Student: What surface does this 74-residue minibinder cover on its target, a winged helix DNA-binding domain-containing protein from Corynebacterium?

Target: MENESRPIMDMKQALIGLNPLFHSPNRLAIVSCLASVDTATYQVLKEYLGLSYPSLSKNISTLEEAEIVSVSKNFIGKKPETNLAITRKGRRSFEEYLACLDQIVTGFRAYDDK

Starting binder: SKRLEKALAAVDAYFSARENVDFEELDRRNEELGEGEKVRVTVTLEFEGKTRTVSVSSLSELADAVIDFKMELL

This is the structural model for those sequences.
Amino acid sequence: MENESRPIMDMKQALIGLNPLFHSPNRLAIVSCLASVDTATYQVLKEYLGLSYPSLSKNISTLEEAEIVSVSKNFIGKKPETNLAITRKGRRSFEEYLACLDQIVTGFRAYDDK
Amino acid sequence: SKRLEKALAAVDAYFSARENVDFEELDRRNEELGEGEKVRVTVTLEFEGKTRTVSVSSLSELADAVIDFKMELL
């Protein structure tokens, strides 16, 4: 009778497994961008995403506290530069989030393709 | 794209409901309680312009409610 329960259970586990840190348009955009490069400067990331400095700073702080993003300070000559990179934990967490989302999409496919 | 849109709507409804309730604490409080003794919370789900109010006692029940609501709209 409940032969379709397996796709529903997969969607349920995926939903429960979603990391809420990535359910923020700004944080999702930040992490997606950083996953595509080795590093980015604060300025480049700000310009690419179109965020204000306070908004970017707040979200980077949240991601750094969760160990999703690393922040390092370097100098080009005497000019300070803040470099951002996704961590190994951050990459795994992001990939897990995308996998969970894919399972939810697949679950709805089982009911929508009729 | 329509399939992705439906999945994102379900995820959004799920997280929107979680914004108002600390489900980690709710699950912890209910862990040692019998079924009739569990604390229940009321959450409102919003899906494609429609709403449903549900009473849940765990994150697991919230997830069930989100999936059930979306499936009824398919």

Tutor: A mostly helical patch, where the target's M11, L15, I16, L18, V105 and F108 lie near its charged K12, R109 and D112. The binder meets it with helices 1 and 3. All structures and binding effects here, however plausible, are computed rather than measured.

Student: Are the binder edits D64->E and K70->F neutral for binding?

Tutor: No, they are predicted to help, and both carry forward. F70 meets the target's F108 as lysine did, and an aromatic partner may suit that ring better. The gain comes despite losing two salt bridges, from binder position 64 to the target's K12 and from binder K6 to its D112.

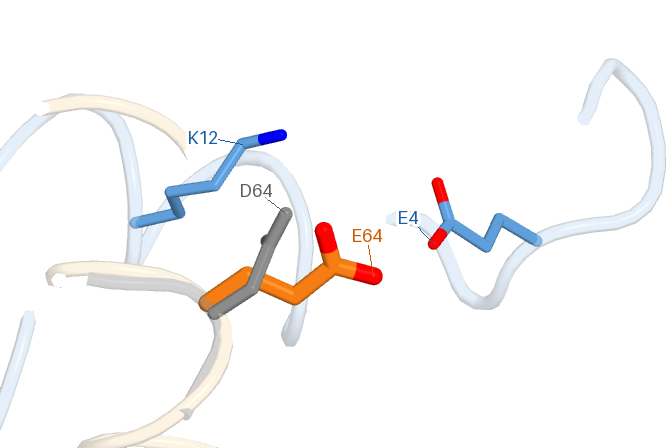
D64->E near the target's E4 and K12, with the old side chain gray, the new one orange and target residues blue. Throughout, dashed lines are the polar contacts of just the one model drawn; the text counts only contacts that most of the models share.

Student: Up, down or flat: binding after A10->L and S60->E?

Tutor: Up, in the prediction, so both stay. L10 keeps alanine's contact with the target's F108 and also reaches its L15. Serine only grazed the target's K12 and I16, whereas E60 rests against both and forms a salt bridge with the lysine. Either edit could account for the gain.

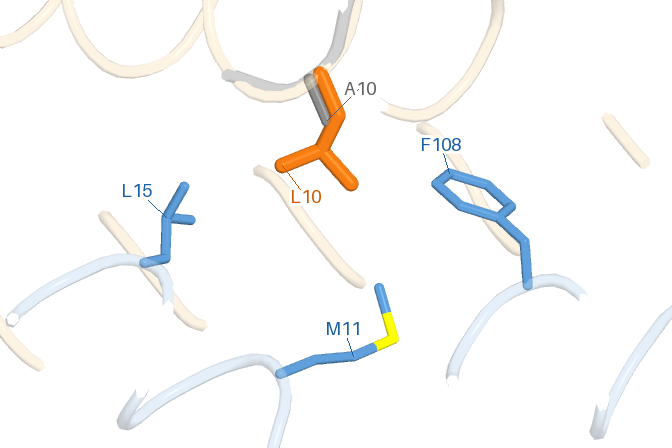
A10->L with the target's M11, L15 and F108.

Student: Is the mutant with K6->Q and A63->E an upgrade over the best design so far?

Tutor: No, it's a predicted downgrade. Q6 still touches the target's F108, while position 63 trades the target's I16 for its L15. A carboxylate may be unwelcome beside those hydrophobic residues, though losing the lysine could also matter.

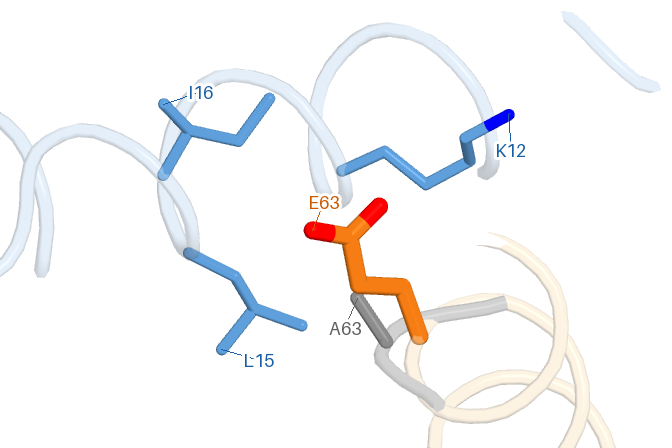
A63->E with the target's K12, L15 and I16.

Student: Before I order V11->I, E35->D and M71->L, do they hurt binding?

Tutor: No, they are expected to help, and all three join the best design so far. I11 keeps the target's L18 and adds its I104, plausibly filling hydrophobic space. L71 retains the target's Y111 but exchanges its M11 and F108 for I8. Loop position 35 has no lasting target contact either way. Binder K6 also gains a hydrogen bond to the backbone of the target's K114.

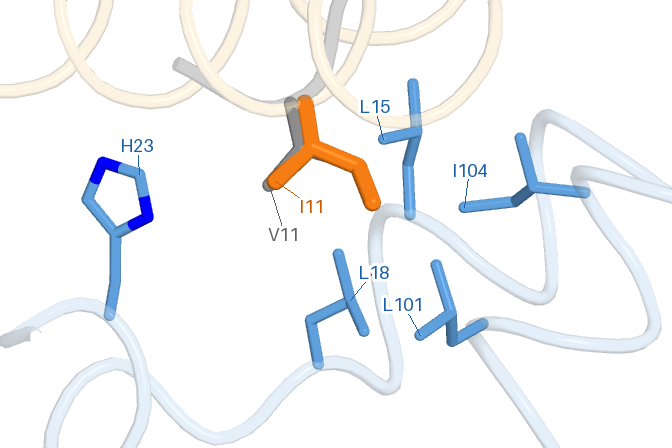
V11->I with the target's L15, L18, H23, L101 and I104.

Student: Are F15->L, R29->L and E46->S neutral together?

Tutor: No, they are predicted to be detrimental. Binder positions 29 and 46 lie off the interface. Leucine at 15 meets the same target residues as phenylalanine, L18, P20 and H23, but perhaps covers them less fully. Binder K6 also loses its hydrogen bond to the target's K114.

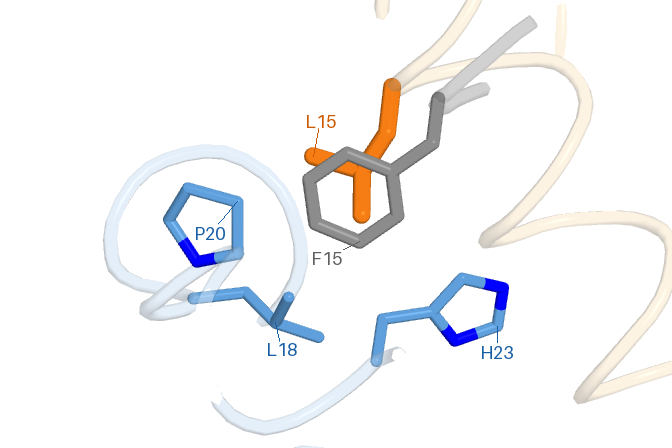
F15->L with the target's L18, P20 and H23.

Student: Which way does binding go with T53->R and L59->E?

Tutor: It stays about flat in the model, so neither is kept. Position 53, on a binder strand, has no stable target contact, and 59 only brushes the target's I16 as either residue. Such peripheral sites seem to tolerate charge.

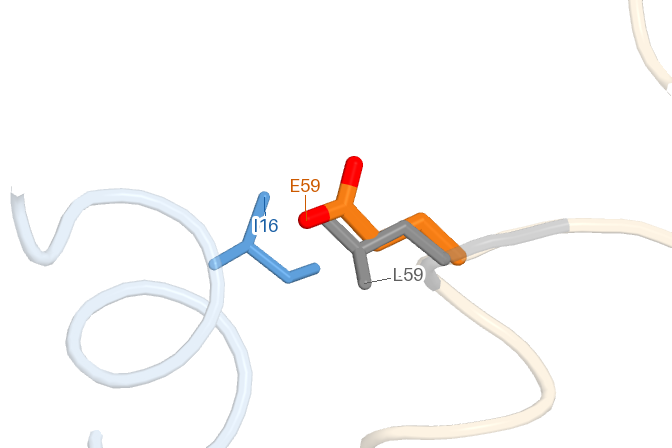
L59->E with the target's I16.

Student: Is F15->L with E48->K an upgrade?

Tutor: No, the prediction is a downgrade. Loop position 48 stays clear of the target, and the leucine again meets the target's L18, P20 and H23. Two setbacks sharing F15->L suggest that the ring matters, although neither isolates it.

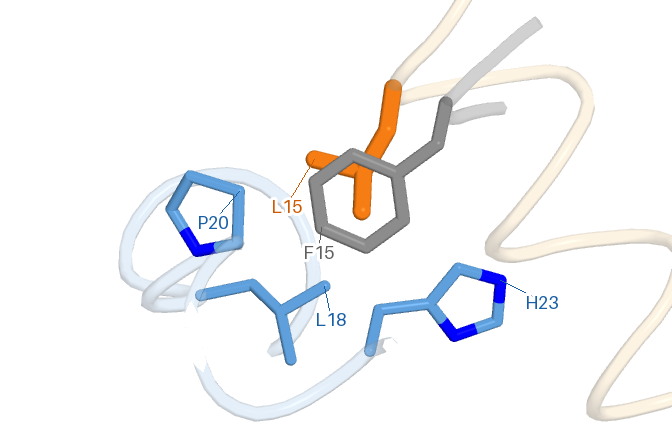
F15->L beside the target's L18, P20 and H23.

Student: Would ordering D12->N with R18->F cost me binding?

Tutor: Yes, predicted binding suffers badly. Binder position 12 skims the target's H23 before and after, and F18 loses arginine's faint contact with the target's L18 and P20. These small contact changes don't explain so large a drop.

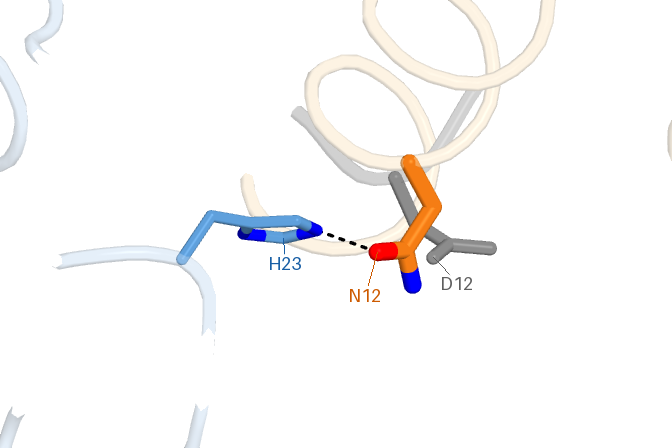
D12->N with the target's H23.

Student: Do F15->H and L74->E leave binding unchanged?

Tutor: No, it is predicted to fall sharply. H15 retains the target's L18, P20 and H23 as neighbors but offers a smaller, more polar ring. At the binder's tip, L74 lay against the target's F108, Y111 and K114, and glutamate holds none of them. Both edits remove hydrophobic surface, a likely cost.

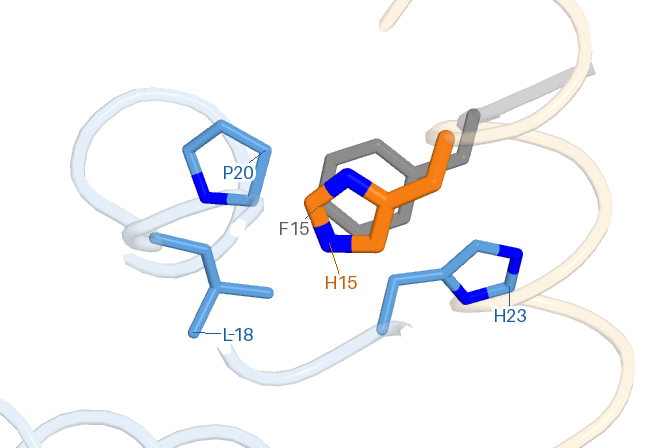
F15->H with the target's L18, P20 and H23.

Student: Up, down or flat after D12->Y and A63->L?

Tutor: Far down, by the prediction. Y12 touches the target's H23 more than aspartate did, and L63 adds the target's K12 to alanine's partners, L15 and I16. But binder E60 loses the target's I16, so the extra bulk may crowd the interface.

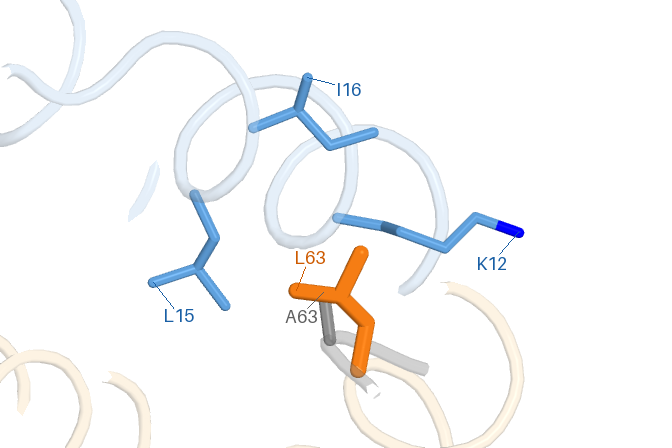
A63->L with the target's K12, L15 and I16.

Student: Do R3->L and E60->H improve on the best design so far?

Tutor: No, they model as a downgrade. L3 still meets the target's R109, now without a clash of like charges, but loses its F108 and the salt bridge to its D112. H60 keeps the target's I16 but loses the bridge to its K12. Giving up two charge pairs probably outweighs the relieved repulsion.

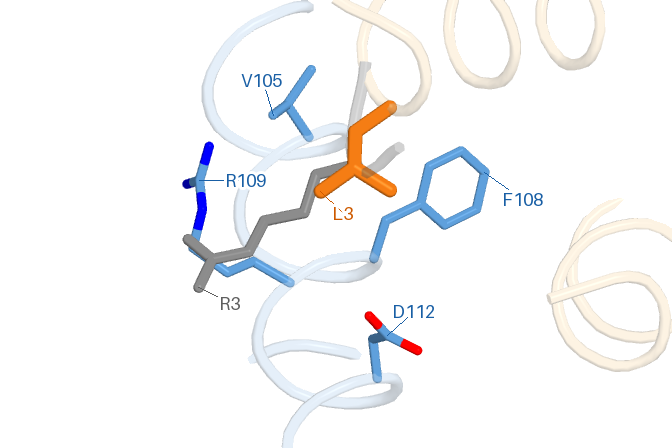
R3->L with the target's V105, F108, R109 and D112.

Student: Before L10->Y and E64->Y go on my order sheet, do they hurt?

Tutor: Yes, severely in the prediction, and the binder can't be placed reliably. L10 sat against the target's L15 and F108, and E64 against its K12. Tyrosine may be too bulky at either site, but there are no trustworthy new contacts to check.

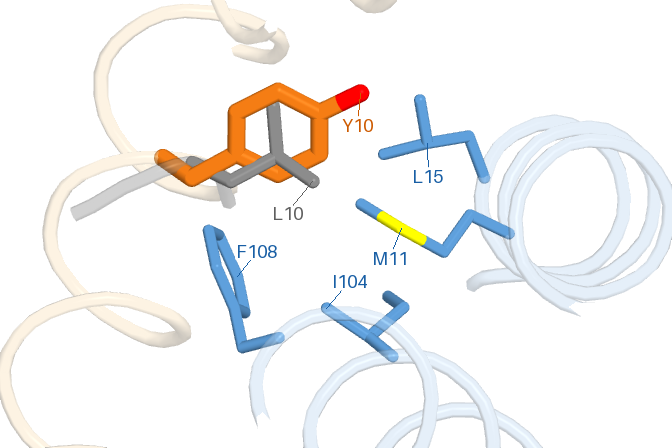
L10->Y with the target's M11, L15, I104 and F108.

Student: Is the combination D12->I, E64->Q and F70->H neutral?

Tutor: No, it's expected to be detrimental. I12 loses aspartate's light touch on the target's H23, and Q64 stays against its K12 without a complementary charge. H70 lets go of the target's F108, which fits a preference for phenylalanine there without proving one.

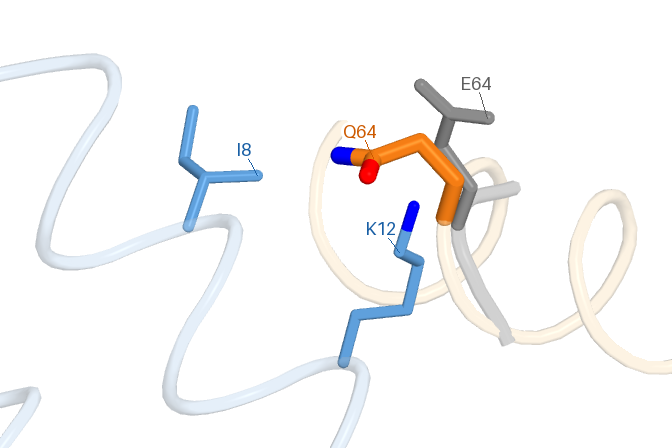
E64->Q with the target's I8 and K12.

Student: Where does binding go with L4->R, E60->I and E64->S?

Tutor: Steeply down, as modelled. Position 4 remains marginal beside the target's L101 and V105. I60 touches the target's K12 but loses the salt bridge and its I16, while S64 hardly reaches K12. Removing both acids near that lysine is a plausible cause.

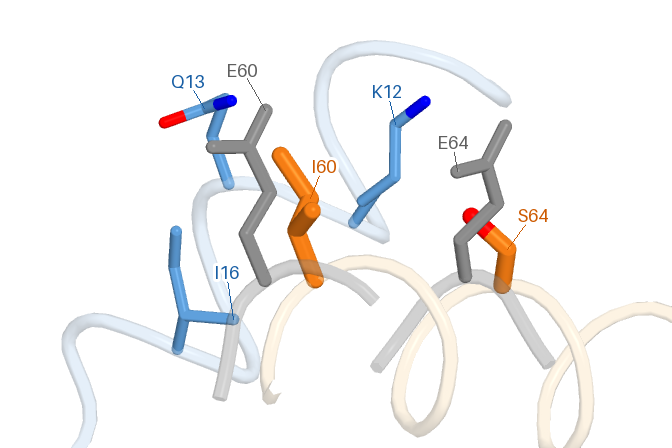
E60->I and E64->S with the target's K12, Q13 and I16.

Student: Is L33->S with L71->S an upgrade?

Tutor: No, it's a large predicted downgrade. Small, polar S71 loses leucine's contacts with the target's I8 and Y111. Position 33, in binder helix 2, is off the interface, so any effect there may come through the binder's fold.

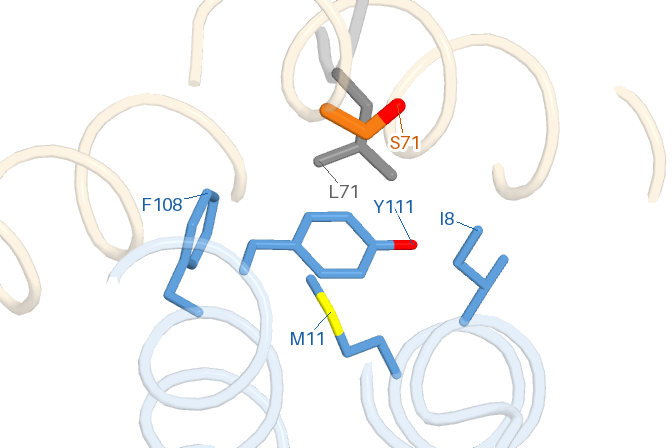
L71->S with the target's I8, M11, F108 and Y111.

Student: If I order A7->L, I11->F and L71->W, does binding suffer?

Tutor: Yes, heavily in the model, which finds no dependable binding arrangement. A7 nestled against the target's I104, V105 and F108, I11 against its L18 and I104, and L71 against its I8 and Y111. Enlarging all three may overfill the interface.

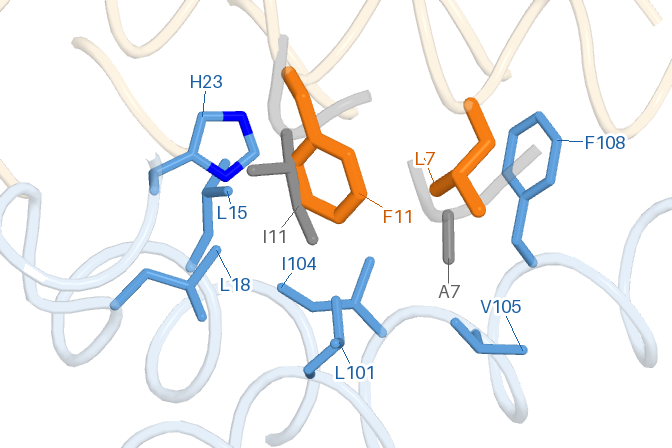
I11->F and A7->L with the target's L15, L18, H23, L101, I104, V105 and F108.

Student: Which design comes out best overall?

Tutor: The one carrying A10->L, V11->I, E35->D, S60->E, D64->E, K70->F and M71->L. It is predicted to bind far better than the start, with a confidently modelled interface.

Final binder: SKRLEKALALIDAYFSARENVDFEELDRRNEELGDGEKVRVTVTLEFEGKTRTVSVSSLEELAEAVIDFFLELL

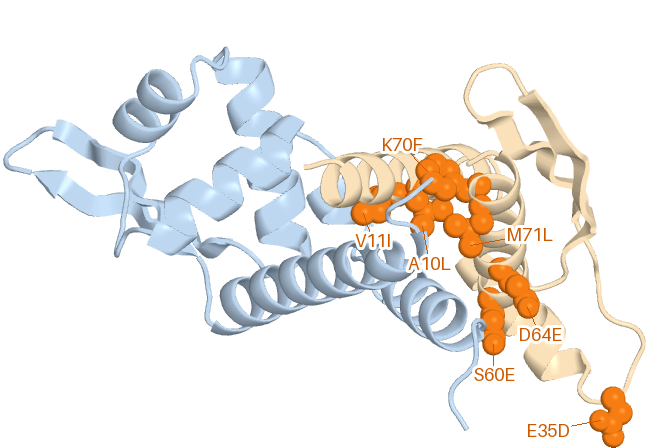
The whole final complex, with the target pale blue, the binder pale orange and side chains that differ from the start as orange spheres.

Student: So what does this target want from a binder?

Tutor: The predictions favor closely fitted hydrophobic side chains bordered by complementary charges, though every mutant combines edits, so individual preferences are inferred.

On binder helix 1, they favor small A7 against the target's I104 and V105, medium-sized L10 and I11 across its L15, L18, I104 and F108, and aromatic F15 over its L18, P20 and H23. Binder R3 pairs with the target's D112, and the never-edited Y14 hydrogen-bonds to the backbone of the target's L15.

On binder helix 3 and its tail, they favor acidic E60 and E64 by the target's K12, small A63 by its L15 and I16, and F70 on its F108. Leucines at 71 and 74 flank the target's Y111, while binder I67, also never edited, spans its I8, M11, K12 and L15.

The predictions argue against extra bulk at binder positions 7, 10, 11, 63 and 71, polar replacements at 15, 70, 71 and 74, and removing the charges that face the target's K12 and D112.